Fitting a nanobody to a methyltransferase

A phenylalanine on one of the target methyltransferase's strands sat at the centre of this site, surrounded by largely nonpolar surface and flanked by loops bearing lysines. Every structure and binding outcome here came from prediction rather than measurement.

The target sequence: MKGCFNDLLIRIQLKTRYRTIDKIFSHLTSEEKITFISLARSSEGMFVEIGSYLGSSSCFIAEGIQQSEKKSHLFCIDTWQNDAMSEGNKDTYKEFLNNTREYKNIISPLRGWSYDVAENFDKKVDFIFIDGDHSYEGVKKDVDLWIPKLNPGALVVMHDIGWAEGVQRVVMEDIAPMAKCEGRLPNLYWARI

The starting nanobody: QVQLVETGGGLVQPGGSLKLSCAASGSLSDFDYLGWYRQAPGKQRELVATMLNGLRIFSEDSVKGRFTISRDNAKNTVYLQMNSLKPEDTAVYYCNALDTRDTLENYWGQGTQVTVSS

Here is the predicted structure of the unmutated complex.
Amino acid sequence: MKGCFNDLLIRIQLKTRYRTIDKIFSHLTSEEKITFISLARSSEGMFVEIGSYLGSSSCFIAEGIQQSEKKSHLFCIDTWQNDAMSEGNKDTYKEFLNNTREYKNIISPLRGWSYDVAENFDKKVDFIFIDGDHSYEGVKKDVDLWIPKLNPGALVVMHDIGWAEGVQRVVMEDIAPMAKCEGRLPNLYWARI
Amino acid sequence: QVQLVETGGGLVQPGGSLKLSCAASGSLSDFDYLGWYRQAPGKQRELVATMLNGLRIFSEDSVKGRFTISRDNAKNTVYLQMNSLKPEDTAVYYCNALDTRDTLENYWGQGTQVTVSS
Repeated sequence: MKGCFNDLLIRIQLKTRYRTIDKIFSHLTSEEKITFISLARSSEGMFVEIGSYLGSSSCFIAEGIQQSEKKSHLFCIDTWQNDAMSEGNKDTYKEFLNNTREYKNIISPLRGWSYDVAENFDKKVDFIFIDGDHSYEGVKKDVDLWIPKLNPGALVVMHDIGWAEGVQRVVMEDIAPMAKCEGRLPNLYWARI
Repeated sequence: QVQLVETGGGLVQPGGSLKLSCAASGSLSDFDYLGWYRQAPGKQRELVATMLNGLRIFSEDSVKGRFTISRDNAKNTVYLQMNSLKPEDTAVYYCNALDTRDTLENYWGQGTQVTVSS
């Protein structure tokens, strides 16, 4: 399926089957939302998301976990206080919990900085979505801390590949060389390692 | 299957203390993620405190400095020590444990009522 017909089918799914979670404010495209479901459904085990914000990607990942009917769990890592939008003290954590409430058996929040959580996280990871700081230094730090925790065959997902030079550089230098297969949309990259 | 049973709730005056217990029917050594949540009538569930790998504690701003999560693996029990209780702490408190070593099953207790009345 290509072009306008595929986009129409995706939009119909979001407005019908996924209506509740599609209402969560996000910067994700319609295609990215459906892609998160598909990537999550094809994986099994320990899932980690760095940068959960209001929980849109969290819910689409959790929906894929639910559809797989495999034993999997998603840890969502965020401070929910220090995102770029919160200069005015926006409390996104309560909104995150409300938005993800249907997936309370699949999602566990870990409130803190990714580097502090990483020090206490000694389990191997099968799926990671890295969507925190988009600077090279920030993305590189997350990759350096979390990639060593991945199982063979794990999926790495990176957002903002279409514009964030720091993310583009980390993908080219650190992720793509270890990829056994990979895929992308204009602003989303994934690799199975 | 693991069962979680909360005890220690009740009626307490503002400024008082309670210690909640969550007894697991099996070994807690397999559970690296342990938490307490609460839900007041008409409100959404909120996180109170969590432990990751037994050593890390994540407390919400509303309870910071007043509540402490801990565990006793020999007794297969998770605790929530609640001090300086306020009327806004009135809620049903739920214990949560994730089996990170085998099943990845997320377990919840049935809840215990805490009522803080002036």

Numbering is sequential along each chain and follows no antibody scheme. That phenylalanine, target F75, lay against binder Y33 from CDR1 and L98 from CDR3. To one side, binder L52 in CDR2 met target L110, N120 and F121. To the other, CDR3 reached the target loops carrying K71 and K104. Each trial started from the best design so far, the parent sequence.

In trial 1, the predicted binding change for D32F+N53G+F58H was a large decrease. Binder D32 in CDR1 had formed a salt bridge with target K123, while in CDR2, N53 had grazed target N120 and D122, and F58 had grazed R111. The variant could not be placed reliably, so the contacts could not show which mutation was responsible.

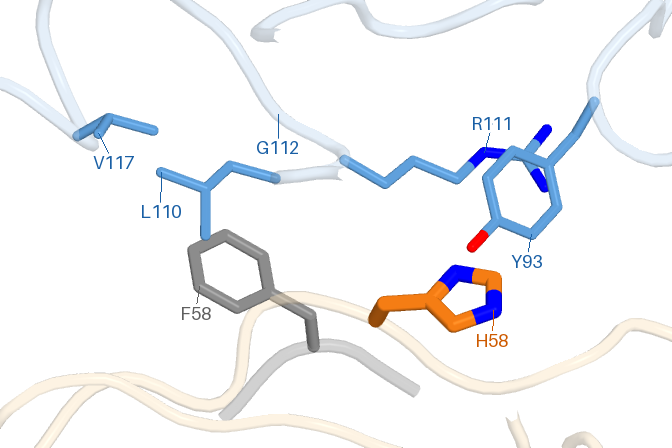
Binder F58H near target Y93, L110 and R111, with the old side chain gray, the new one orange and target residues blue. Throughout, dashed lines are the polar contacts of just the one model drawn; the text follows the consensus of the predictions, so the two can differ.

After L104F+N106Q in trial 2, predicted affinity was higher. In CDR3, F104 kept the leucine's contacts with target G45, M46, K71 and S72 and added H73. Binder Q106 hydrogen-bonded to the backbone of target K104 and N105, where asparagine had bonded only to K104, although binder W108 lost its bond to N105. A broader ring and a longer amide may both have helped. The pair was carried forward.

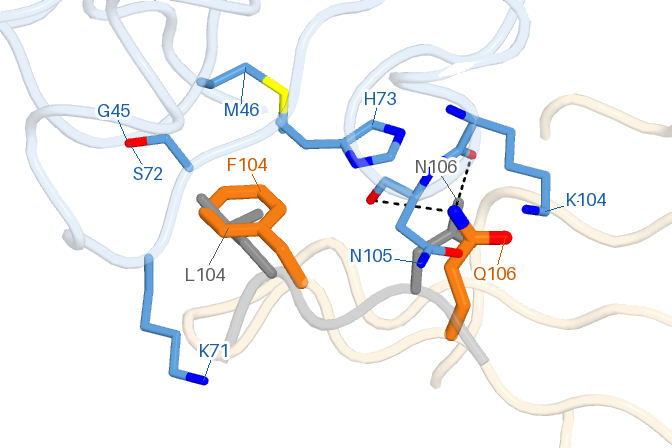
Binder L104F+N106Q with target M46, K71, H73, K104 and N105.

In silico, the affinity of trial 3's D32N+L55G variant fell far below that of the parent sequence. Asparagine removed the charge that had paired with target K123, and glycine removed a CDR2 side chain that had rested on target V117 and N120, in a helix. Either loss could have mattered, but no dependable pose emerged.

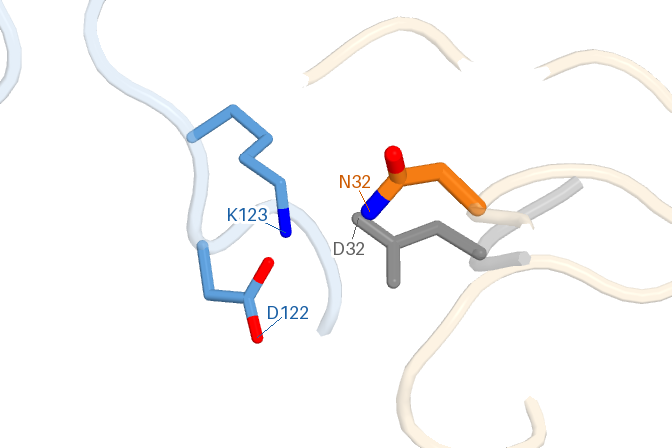
Binder D32N, laid onto the parent's pose, beside target D122 and K123.

For L52V+T103K, trial 4, the computed change in binding was a steep drop. Binder L52 had leaned on target N120 and F121, and T103 in CDR3 had brushed target K71. Valine may have fitted poorly, or the new lysine may have been repelled by K71. Without a credible complex, both remained conjecture.

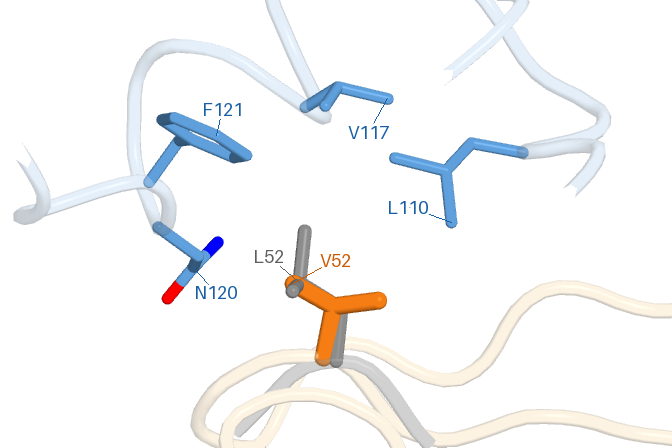
Binder L52V among target L110, V117, N120 and F121.

After N53G+I57L+Q106N in trial 5, expected affinity was much lower. Glycine gave up the hydrogen bond that binder N53 now made to the backbone of target N120. In the same loop, L57 touched target L110 but lost the isoleucine's contact with R111, while binder N106 no longer bonded to the target backbone. The missing hydrogen bonds were a plausible cause, though none was tested alone.

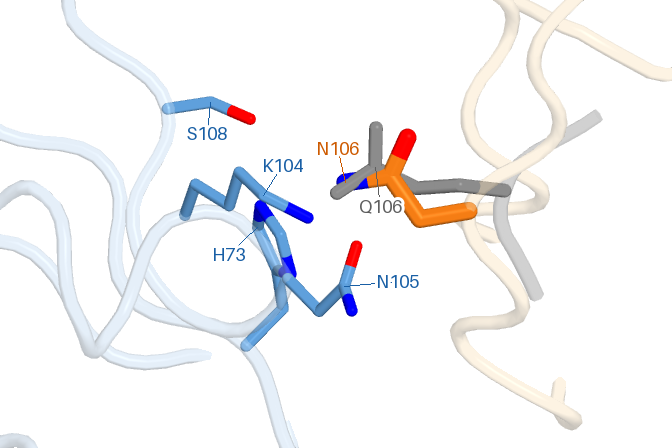
Binder Q106N near target H73, K104, N105 and S108.

In trial 6, the G54Q+S59Y variant's modelled affinity declined sharply relative to the parent sequence. Binder G54 had skimmed target N120, and S59 had touched target Y93 and made a backbone hydrogen bond with R111. Both mutations added bulk to CDR2, perhaps more than it could accommodate, but the variant's position was too uncertain to tell.

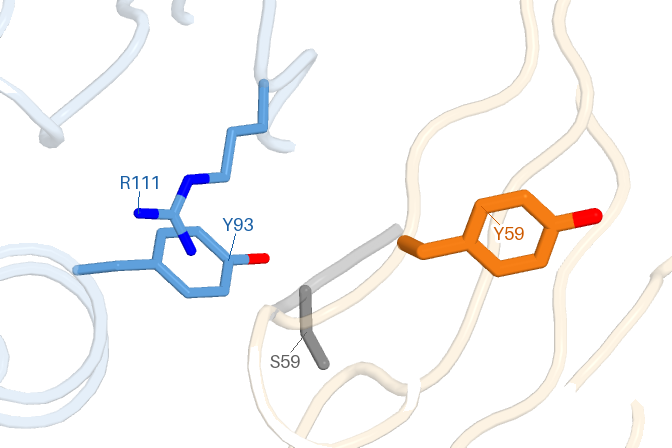
Binder S59Y, superposed on the parent's pose, with target Y93 and R111.

The predicted effect of Y33R+F58S in trial 7 was a large loss of binding. Binder Y33 had laid its ring across target F75, S108 and L110 and hydrogen-bonded to the backbone of P109, whereas F58 had only grazed target R111. No reliable arrangement was found. A charged arginine probably suited that largely nonpolar patch poorly.

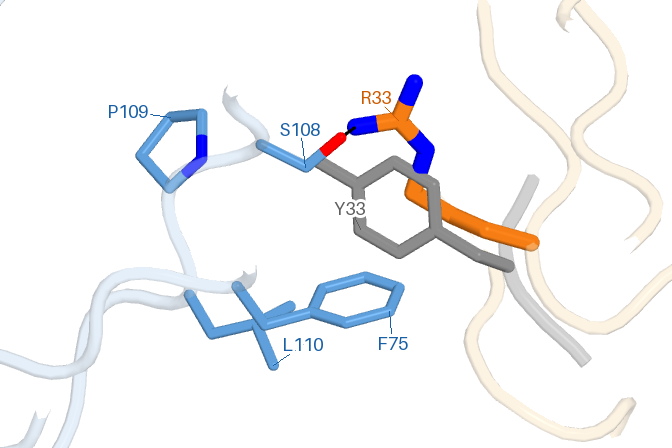
Binder Y33R facing target F75, S108, P109 and L110.

After Y33K+S59R in trial 8, computed affinity was far lower, again without a trustworthy pose. Lysine offered no ring to lay against target F75, and arginine put a positive charge where binder S59 had met target R111. Lost packing and charge repulsion were both reasonable suspects.

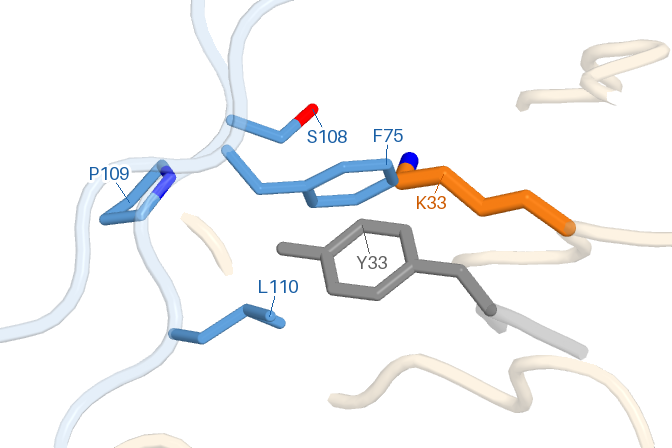
Binder Y33K beside target F75, S108, P109 and L110.

In silico, trial 9's L52Y+E105D variant bound much more weakly than the parent sequence. Binder Y52 kept target F121 but traded N120 for F75, and D105 in CDR3 gained a salt bridge with target K71. Elsewhere, binder S59 left target Y93, and Q106 lost its bond to target N105. The larger ring may have shifted the binder at a cost the salt bridge could not repay.

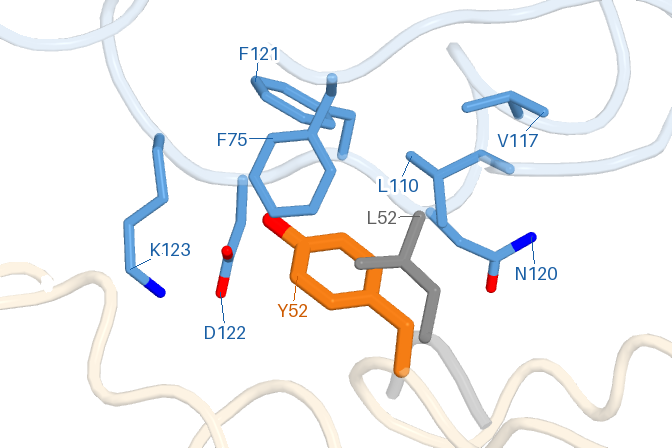
Binder L52Y among target F75, L110, N120 and F121.

For D32I+E105K in trial 10, the predicted binding change was essentially none. Binder I32 lay against target F121 and K123, giving up the salt bridge but also escaping the like charge of target D122. Binder K105 made no lasting contact. In CDR2, L52 took over target V117 from L55, N53 bonded to target D122, and S59 lost its contacts. Gains and losses apparently cancelled, and the parent sequence stayed.

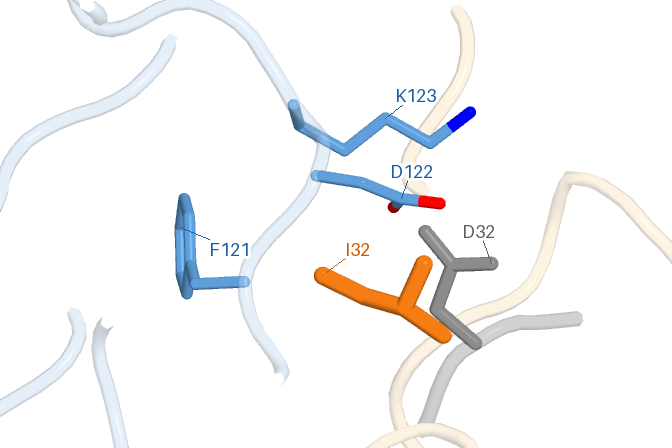
Binder D32I with target F121, D122 and K123.

After G54N+F58H in trial 11, modelled affinity was higher. Binder N54 only skimmed target N120, and H58 lightly touched target Y93 and R111. Binder S59 lost its contacts with those same residues, and Q106 its bond to target N105, so the contacts did not explain the gain. Both mutations were kept, and the result made F58H a less likely culprit in trial 1.

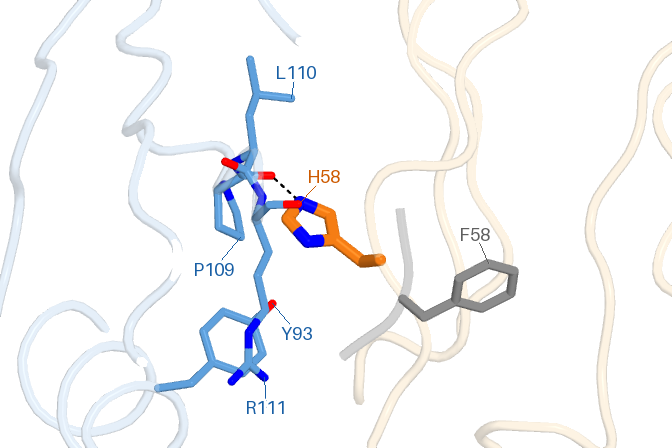
Binder F58H near target Y93, P109, L110 and R111.

In trial 12, the I57L+R101D+D102G variant's computed affinity improved over the parent sequence. In CDR3, D101 replaced a positive charge near target K123 with a salt bridge to it, while G102 stayed at the fringe of target K71. Binder L57 held both target L110 and R111 this time, and H58 gained a backbone-to-backbone hydrogen bond with R111 and contact with G112. The charge reversal was an attractive explanation, though not isolated. All three mutations joined the parent sequence.

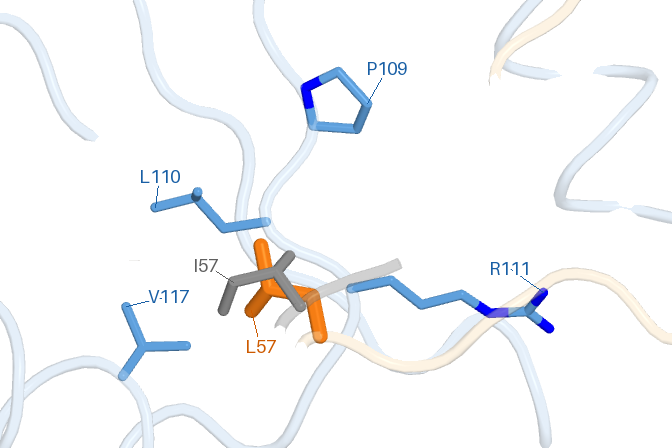
Binder I57L beside target P109, L110, R111 and V117.

The expected binding change for Y33F+L52F+F104L, trial 13, was a large decrease. Binder F33 preserved the ring contacts but, lacking a hydroxyl, lost the bond to target P109. Binder F52 added target F75 and L110, and L104 touched the same residues as the phenylalanine had. The missing hydroxyl, crowding at 52 or thinner coverage at 104 could each have contributed.

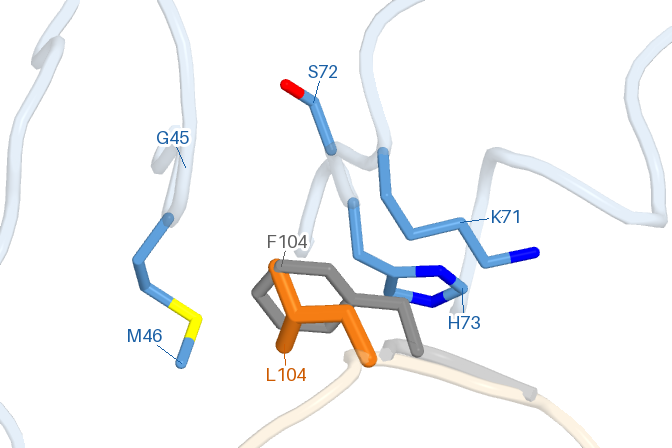
Binder F104L against target G45, M46, K71, S72 and H73.

After N53D+N54S+L98I in trial 14, predicted affinity was much lower, and the complex was poorly defined. Binder N53 had bonded to the backbone of target N120, with N54 loosely alongside, and L98 had covered target H73 and F75. Aspartate lacks the amide's hydrogen-bond donor, and isoleucine branches closer to the backbone, so either might have spoiled the fit.

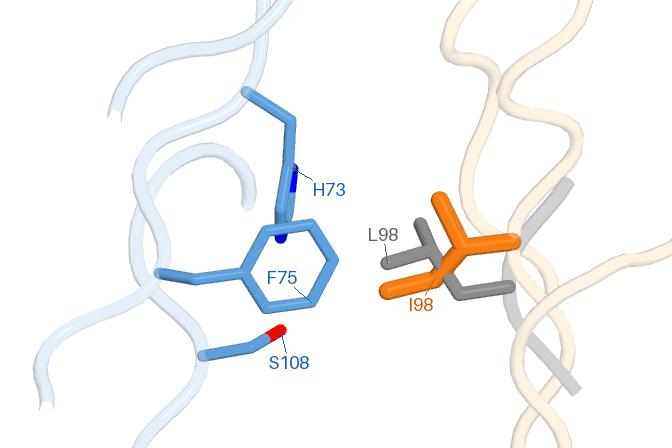
Binder L98I near target H73, F75 and S108.

In silico, the affinity of trial 15's D32S+Y33W variant declined relative to the parent sequence. Binder S32 exchanged the salt bridge to target K123 for a hydrogen bond to D122, which binder N53 also reached. Binder W33 covered the tyrosine's patch but touched target P109 without bonding to it. Keeping a ring and adding polar contacts may have limited the damage.

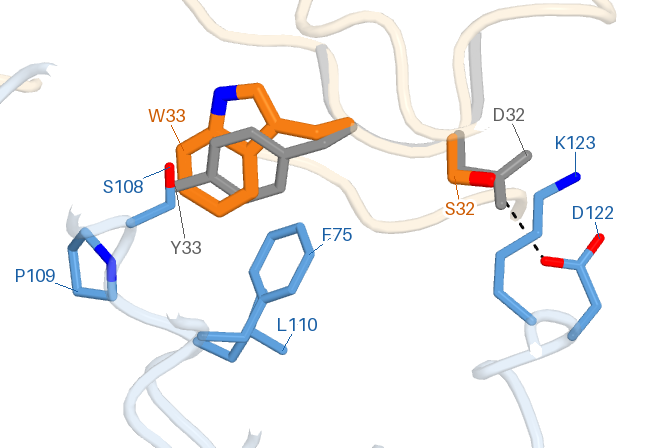
Binder D32S+Y33W with target F75, P109, L110, D122 and K123.

For D32R+L52I in trial 16, the modelled change in binding was a sharp fall. Binder R32 formed a salt bridge with target D122 but sat near the like charge of K123. Binder I52 kept target F121 and swapped N120 for L110. Binder Y33 also lost its bond to target P109, and H58 its contact with G112, suggesting that the disturbance had spread beyond the mutated positions.

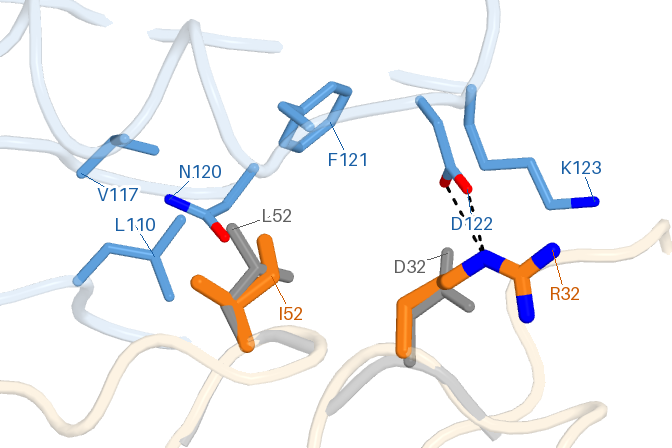
Binder D32R+L52I among target L110, N120, F121, D122 and K123.

After N53F+F104N in trial 17, expected affinity was far lower. One mutation removed the amide that had bonded to target N120, and the other replaced the ring lying against target M46 and H73 with a small polar group. Both probably cost something, but no convincing pose was available to check.

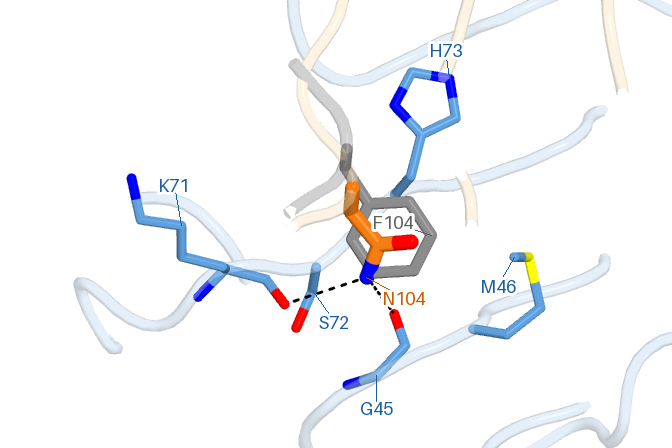
Binder F104N beside target G45, M46, K71, S72 and H73.

The best design was therefore the one from trial 12, carrying G54N+I57L+F58H+R101D+D102G+L104F+N106Q. It was predicted to bind far better than the starting nanobody, with a confidently modelled interface.

Its sequence: QVQLVETGGGLVQPGGSLKLSCAASGSLSDFDYLGWYRQAPGKQRELVATMLNNLRLHSEDSVKGRFTISRDNAKNTVYLQMNSLKPEDTAVYYCNALDTDGTFEQYWGQGTQVTVSS

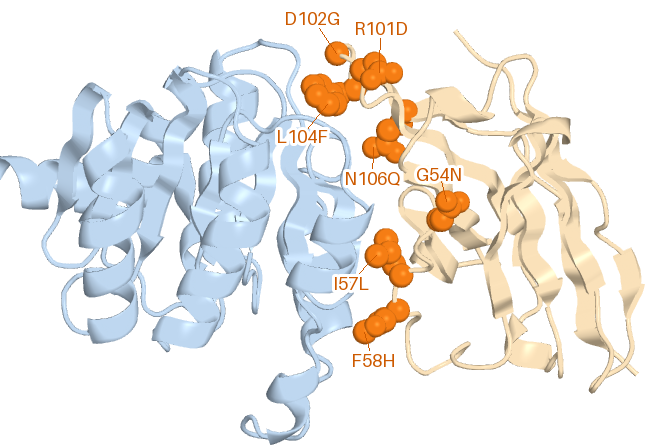
The whole final complex, with the target pale blue, the binder pale orange and side chains that differ from the start as orange spheres.

The predictions favored a binder that covered the target's strands with nonpolar side chains and hydrogen-bonded to its exposed backbone. Binder Y33 did both, with its ring on target F75 and a bond to P109. Leucines suited binder positions 52, 55, 57 and 98, and phenylalanine at 104 suited the patch around target M46 and H73. Binder N53, H58 and Q106 engaged the backbone of target N120, R111 and K104, respectively, and an acid at binder 101 complemented target K123. The acid at binder 32 seemed more negotiable, since isoleucine was tolerated there alongside E105K.

The predictions disfavored every variant that replaced binder Y33, L52 or N53, or gave up F104, even with a similar side chain. Those mutations always came with others, so individual blame remained an inference. The safest reading was to keep the tyrosine, leucine, amide and phenyl ring in place, and to avoid disturbing them for an extra salt bridge at the rim.